# A nanobody against an archaeal dodecin domain

The starting design is a 118-residue nanobody (VHH) directed at a dodecin domain-containing protein from Archaea. All structures here are modeled, so each effect on binding is a prediction rather than a measurement.

Target sequence: MIRKNILNLLSYVIMNVIKSIELVGSSPQGFEEAVKHAISEAKKTLRNIRRVEVMDFEVLMENDEISLYQARIKLFFEVERS

Starting design: QVQLVETGGGLVQPGGSLKLSCAASGSISSFSAMGWYRQAPGKQRELVATMTSRGSTYSEDSVKGRFTISRDNAKNTVYLQMNSLKPEDTAVYYCNAIKIGDGFNSYWGQGTQVTVSS

Predicted complex (target, then binder):
Amino acid sequence: MIRKNILNLLSYVIMNVIKSIELVGSSPQGFEEAVKHAISEAKKTLRNIRRVEVMDFEVLMENDEISLYQARIKLFFEVERS
Amino acid sequence: QVQLVETGGGLVQPGGSLKLSCAASGSISSFSAMGWYRQAPGKQRELVATMTSRGSTYSEDSVKGRFTISRDNAKNTVYLQMNSLKPEDTAVYYCNAIKIGDGFNSYWGQGTQVTVSS
């Protein structure tokens, strides 16, 4: 009755586990490119990326000039069960 | 189908102030970052200020201390408060938003003109 349906809903809710990692992307061109580079690298080894959160924008300085634009991101993906 | 509409531009004297607004057609909490760029005649578009969804901000050195980026999530609007305006701030100001979901998407408004002249 209702108990069986609740168990099915709980099974449905916990079927996919979400894991997250933090990455720092870098680019001499800008923050957008820094974010794109980080995602591109993550895609080489991770699948089922569901969300990317941009945590912070920073710059690396070299000789009083910006050498790199950096974006710190948190990337959320579904863990595969097989 | 994200739309960004900038308002608040105009003609102002040096030392004056303007507040730009960027109204989004959807919830701005869904964007990974929003920000302001500007393009002066004959120049490339350059970053002015940007804000992440968590509220972390970055501003270019040429505007630090004079321009402040902020947002109002209830109004789905991002602002640029511009103080102590200089003739070199004359440009078209564009709102930008990035959204990261199934892919990377970058959205731009049509721009609003800011002219600083005596």

Numbering runs sequentially along each chain, without an antibody scheme. The binder lies across a helix and neighboring strands of the target. On the helical side, CDR3 places F104 against target E32, V35 and K36, and I100 against target I39 and the strand residue V52. Binder S32, A33, T52, R54 and S56 line the strand from target E53 to F57, while binder L47, T50 and Y58 gather around target F31.

Each design is compared with the parent sequence, meaning the best one up to that point. All edits are to the binder.

## CDR contacts across the helix and strand

The binder is altered by S106T in CDR3, and its predicted grip on the target tightens. Serine hydrogen-bonds to target E32; threonine keeps that bond and also rests against the glutamate. Its added methyl group probably improves the fit without sacrificing the hydroxyl. T106 is carried forward.

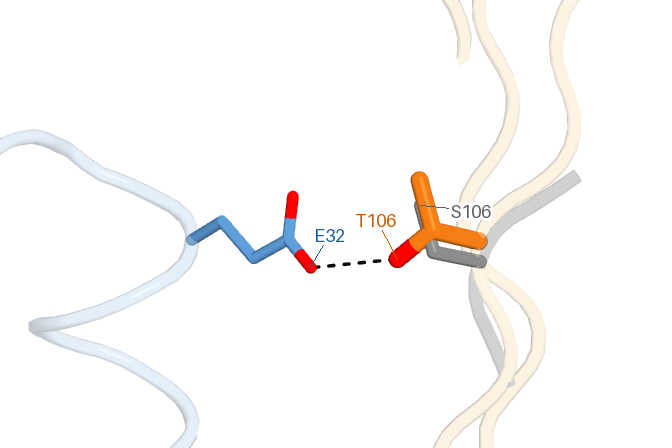
S106T beside target E32, with the old side chain in gray, the new one in orange and the target in blue. The close-ups each come from a single predicted structure, whose polar contacts are dashed; the text follows the consensus of the predictions, so the two can differ.

When it comes to A33F in CDR1, modeled binding gets better. Alanine reaches only target F57, whereas phenylalanine also meets E32, V35 and V54. The ring plausibly fills a largely hydrophobic space between helix and strand, outweighing a loosened contact between binder S32 and target V54. F33 joins the parent sequence.

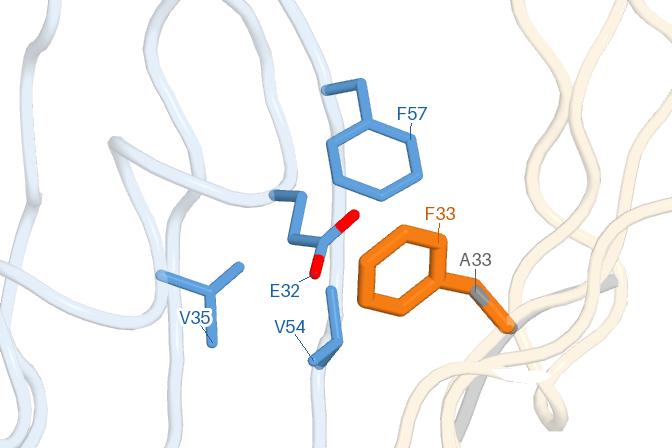
A33F with target E32, V35, V54 and F57.

For S32V+S56R, the computed effect on binding is strongly unfavorable. In the parent, binder S32 grazes target V52 and V54, and S56 in CDR2 hydrogen-bonds to target D56. Arginine might seem a natural partner for aspartate, but the variant has no reliable placement on the target. Either edit could be responsible, and both serines stay.

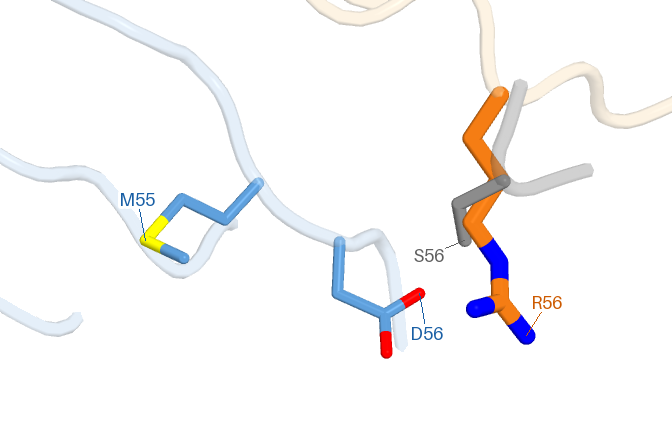
S56R with target M55 and D56.

## CDR3 along the helix

The bottom line on I98V+D102G is improved predicted binding. The shorter valine only brushes target E32, which isoleucine lay against, and position 102 has no lasting target contact in either form. Binder R54 also loses its salt bridge to target E53. These contacts do not explain the gain, and both edits are carried forward together.

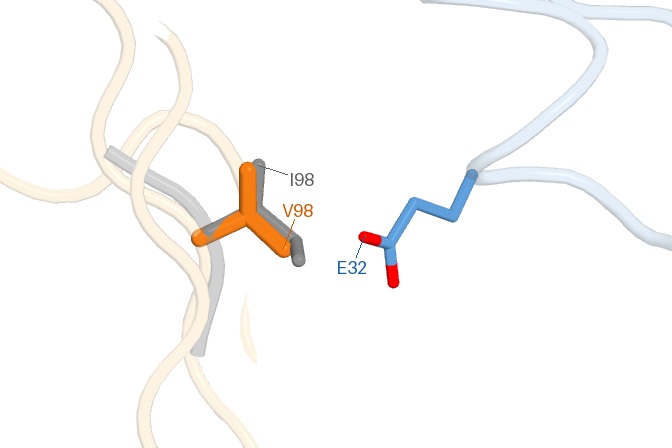
I98V beside target E32.

Altering the binder by T106R greatly loosens its expected grip. The threonine that bonded to target E32 is gone, and the complex can no longer be modeled with assurance. Although arginine complements the glutamate's charge, it may be too long for a site that accommodates serine and threonine. T106 remains.

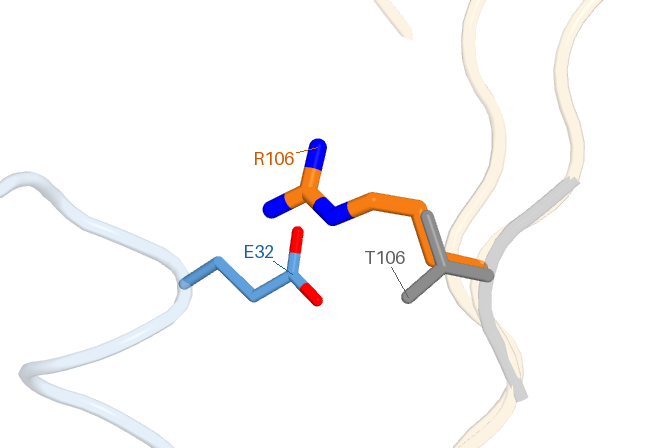
T106R overlaid on the parent pose, beside target E32.

With F104G, predicted binding gets much worse. The parent's phenylalanine covers target E32, V35, K36 and I39, while glycine makes no persistent contact. Binder I100 also comes away from target I39. The ring thus appears both to bury the helix face and to support the neighboring part of CDR3, and it is retained.

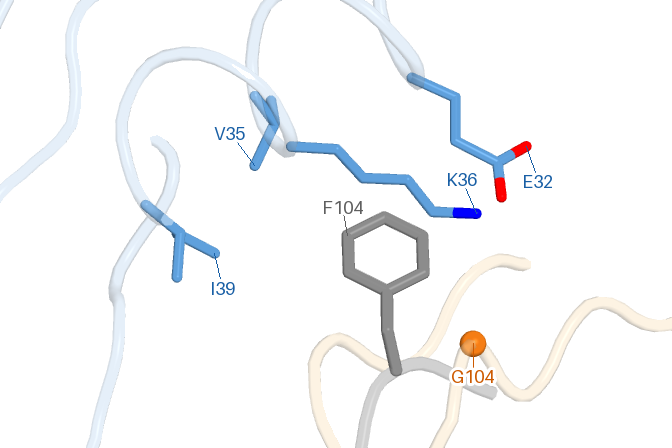
F104G with target E32, V35, K36 and I39.

## CDR1 and CDR2 along the strand

The modeled effect of F33Y+Y58I is highly unfavorable for binding. Tyrosine 33 keeps target V54 and F57 but loses E32, and isoleucine 58 in CDR2 keeps target F31 while trading V59 for F57. Binder T50 leaves target F31, and T106 no longer rests against target E32. New strand contacts, including a hydrogen bond from binder S32 to the backbone of target V52 and the restored R54 salt bridge, do not compensate. The pattern suggests a shift away from the helix, attributable to neither edit alone. The parent stands.

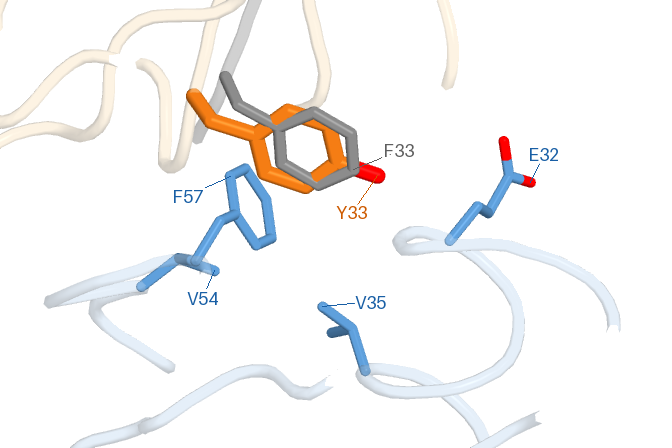
F33Y with target E32, V35, V54 and F57.

The bottom line on T52M+R54Y, both in CDR2, is far poorer predicted binding. In the parent, T52 touches target V54, M55 and F57 and hydrogen-bonds to the M55 backbone; binder R54 lies against target M55, near the like-charged R72. The variant finds no dependable binding position. Methionine cannot supply threonine's hydroxyl, which may contribute, and the pair is discarded.

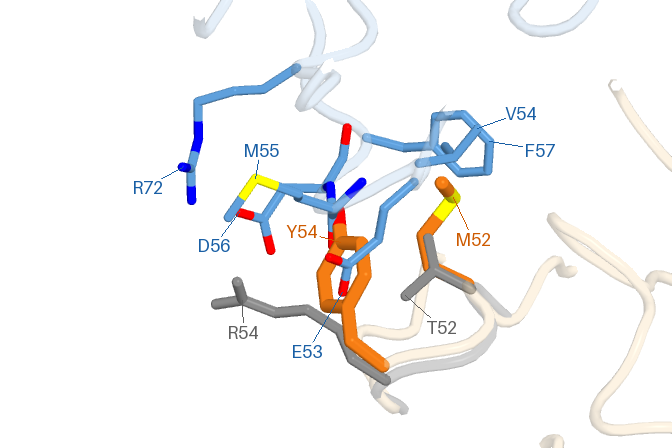
T52M+R54Y overlaid on the parent pose, with target E53 through F57 and R72.

The binder is altered by T52V+R54S, and its computed grip again weakens sharply, leaving its placement uncertain. Valine preserves threonine's shape but not its bond to the target M55 backbone. Both pairs tried here remove that hydroxyl and the arginine together, so their contributions cannot be separated. Any relief of repulsion from target R72 is evidently insufficient, and the parent is kept.

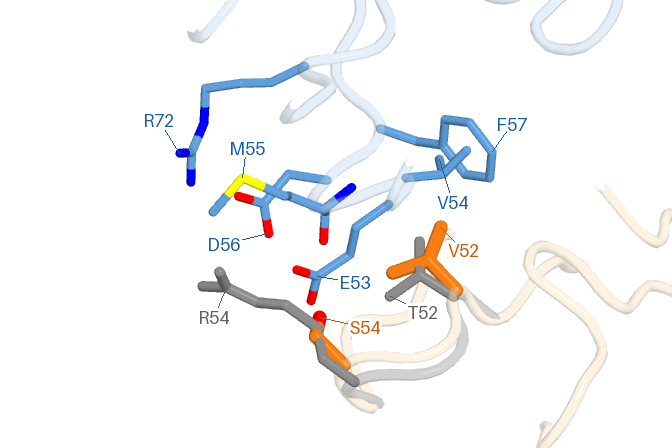
T52V+R54S overlaid on the parent pose, with target E53 through F57 and R72.

## Positions 33 and 104 and their neighbors

When it comes to V98T+F104Y, expected binding gets much worse. Binder V98 only skims target E32, while F104 lies along the helix. Each edit introduces a hydroxyl into a nonpolar side chain, and no trustworthy complex emerges. Burying an unpartnered polar group could be costly at either position. Neither edit is kept.

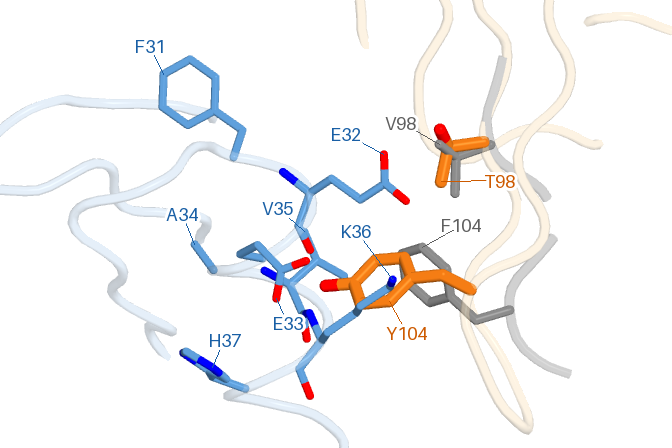
V98T+F104Y overlaid on the parent pose, with target helix residues F31 through H37.

For S32Y, the predicted effect on binding is strongly unfavorable. Serine makes only glancing contact with target V52 and V54, yet with tyrosine the binder has no well-defined position. Together with the earlier valine-containing pair, this suggests little room for added bulk beside the strand. Binder S32 stays.

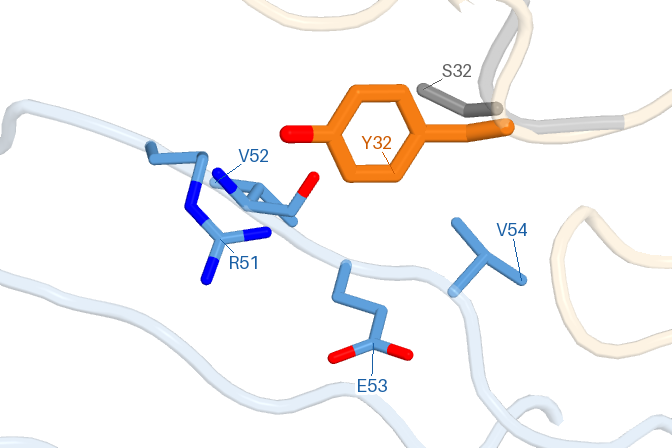
S32Y overlaid on the parent pose, with target R51 through V54.

The bottom line on F33Q is much poorer modeled binding. The parent's ring sits against target E32, V54 and F57, whereas the glutamine variant cannot be placed reliably. A flexible, polar amide is probably a poor substitute for a flat hydrophobic surface here, and the edit is dropped.

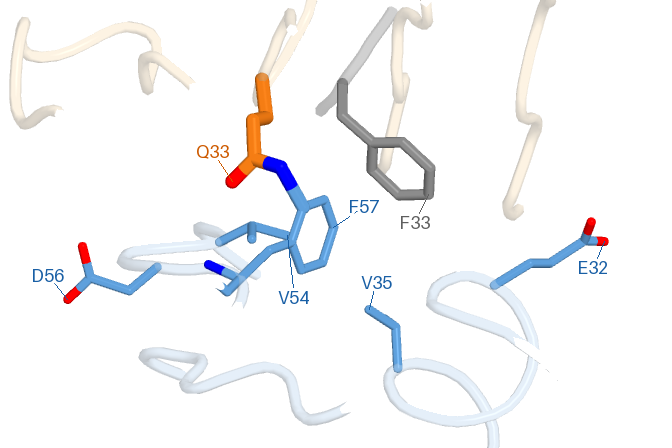
F33Q with target E32, V35, V54, D56 and F57.

Altering the binder by F33W+K99S tightens its predicted grip. Tryptophan keeps target E32, V54 and F57 and reaches V35, which phenylalanine no longer touches in the current parent. Position 99 in CDR3 stays free of steady target contact. Better filling by the larger ring is a plausible explanation, although an indirect effect of K99S cannot be excluded. Both enter the parent sequence.

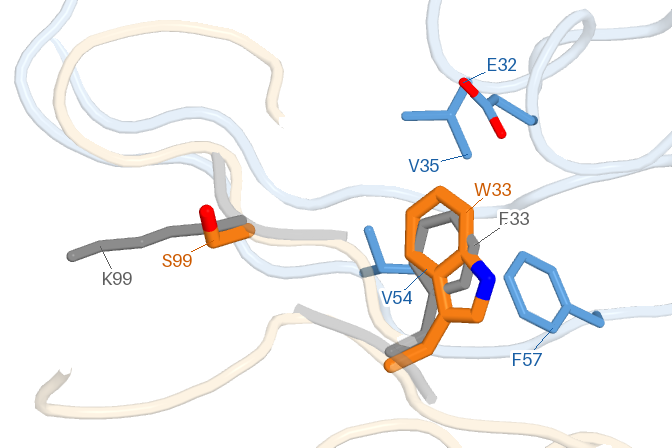
F33W+K99S with target E32, V35, V54 and F57.

With F104H, computed binding gets far worse. Phenylalanine's contacts with target E32, V35, K36 and I39 give way to an uncertain binding arrangement. Histidine is aromatic but smaller and more polar, so a ring alone seems insufficient on this part of the helix. F104 remains.

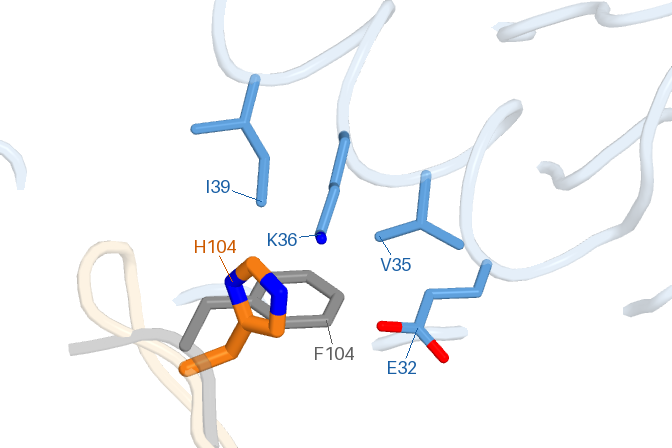
F104H overlaid on the parent pose, with target E32, V35, K36 and I39.

The expected effect of W33Y+I100L is highly unfavorable for binding. Tyrosine holds target V54 and F57 but gives up E32 and V35. Leucine keeps target V52 but loses I39, as does binder F104. All these losses lie on the helix, echoing the earlier design with Y33, though neither design isolates that residue. The parent is unchanged.

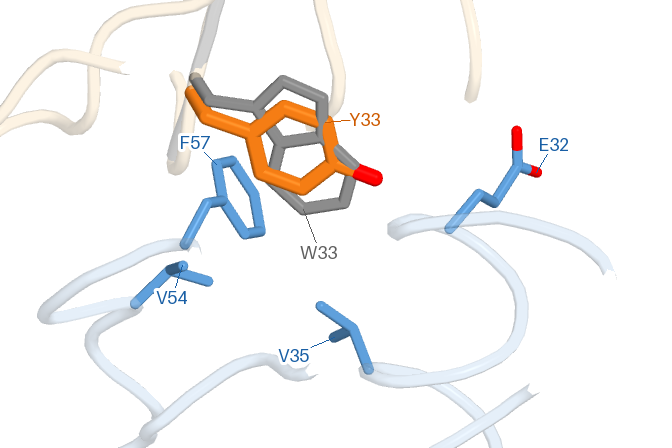
W33Y with target E32, V35, V54 and F57.

The bottom line on T50S+F104L is far poorer predicted binding, with no credible placement of the binder. Serine lacks the methyl group of T50, which in CDR2 touches target F31 and F57, and leucine lacks the broad ring that F104 lays on the helix. Reduced nonpolar coverage at either site could account for the result. Both edits are set aside.

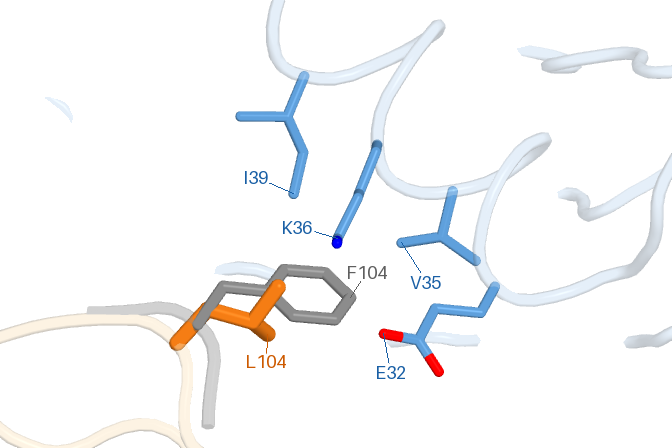
F104L overlaid on the parent pose, with target E32, V35, K36 and I39.

## CDR2 contacts from F31 to the strand

The binder is altered by T50H, and its modeled grip loosens greatly. Histidine still touches target F31 and F57, and binder S32 and S53 gain hydrogen bonds to the backbone of target V52 and V54, respectively. However, binder T106 loses its bond to target E32. The bulkier residue may displace the binder, so that added strand bonds come at the expense of fit elsewhere. T50 stays.

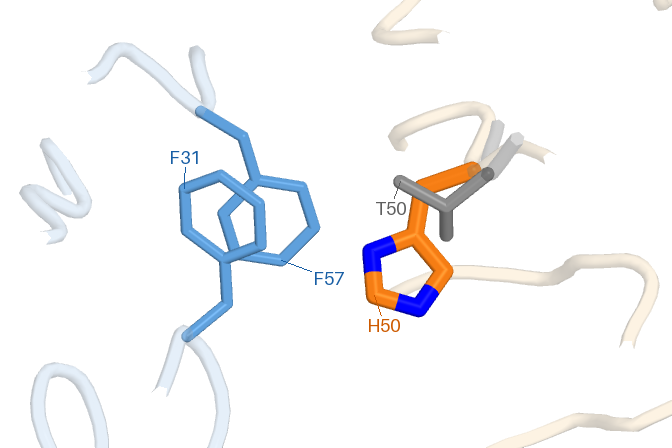
T50H with target F31 and F57.

When it comes to R54E, predicted binding gets much worse. In the current parent, the arginine lies against target E53 and M55 and once more forms a salt bridge with E53. Glutamate could in principle attract target R72, but it would also face the like-charged E53, and the variant adopts no convincing position. Binder R54 is retained.

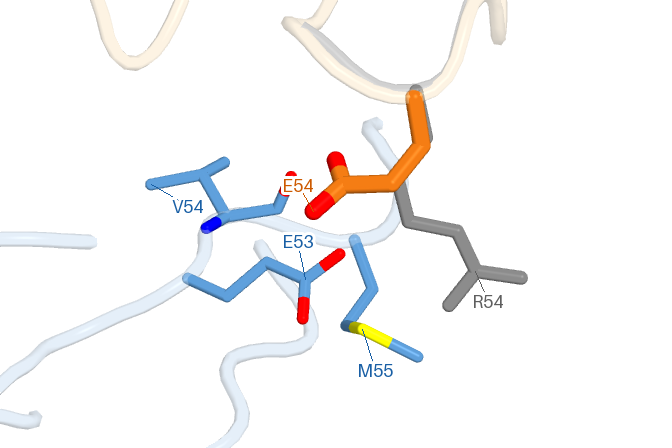
R54E overlaid on the parent pose, with target E53, V54 and M55.

For Y58R, the computed effect on binding is strongly unfavorable. Tyrosine rests against target F31 and V59; with arginine, the model cannot settle on a complex. This hydrophobic patch probably prefers a broad ring to a charged chain, consistent with the earlier pair containing isoleucine here. Y58 stays.

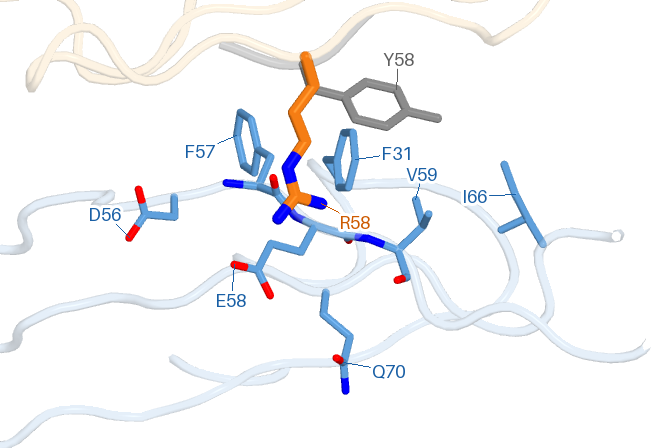
Y58R overlaid on the parent pose, with target F31, D56 through V59, I66 and Q70.

## The assembled interface

The best design overall carries A33W+I98V+K99S+D102G+S106T. Its interface is modeled with confidence, and its predicted binding is far better than that of the starting design.

Final sequence: QVQLVETGGGLVQPGGSLKLSCAASGSISSFSWMGWYRQAPGKQRELVATMTSRGSTYSEDSVKGRFTISRDNAKNTVYLQMNSLKPEDTAVYYCNAVSIGGGFNTYWGQGTQVTVSS

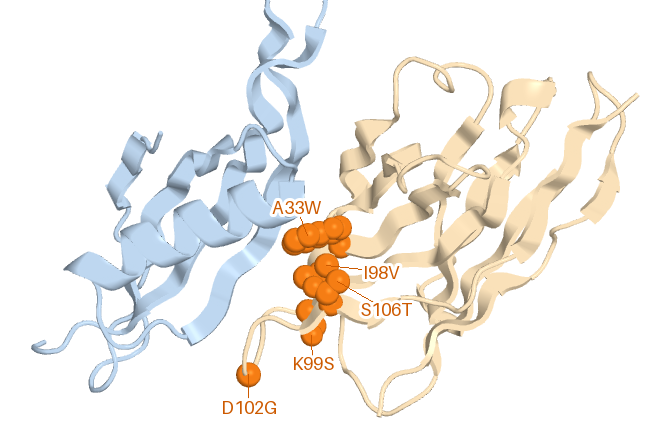
The whole final complex, with the target in pale blue, the binder in pale orange and side chains that differ from the start as orange spheres.

The predictions favor a binder that holds helix and strand together. Position 33 calls for a large hydrophobic ring spanning target E32, V35, V54 and F57, with tryptophan in the best design. Position 104 favors phenylalanine on the helix, beside I100 bridging target I39 and V52. Binder L47, a compact T50 and an aromatic Y58 cover target F31.

Around this core, the models favor short hydroxyl side chains: T106 for target E32, S56 for target D56 and T52 for the target M55 backbone, although the last two are edited only in pairs. Arginine at binder position 54 suits target E53.

The predictions disfavor added bulk at binder positions 32 and 50, arginine at 58 or 106, glutamate at 54, glutamine at 33, and smaller or more polar replacements for F104. Designs with tyrosine at 33 also fare poorly. Neither a nearby opposite charge nor extra hydrogen bonds to the strand are enough to improve predicted binding when the fit across both surfaces suffers.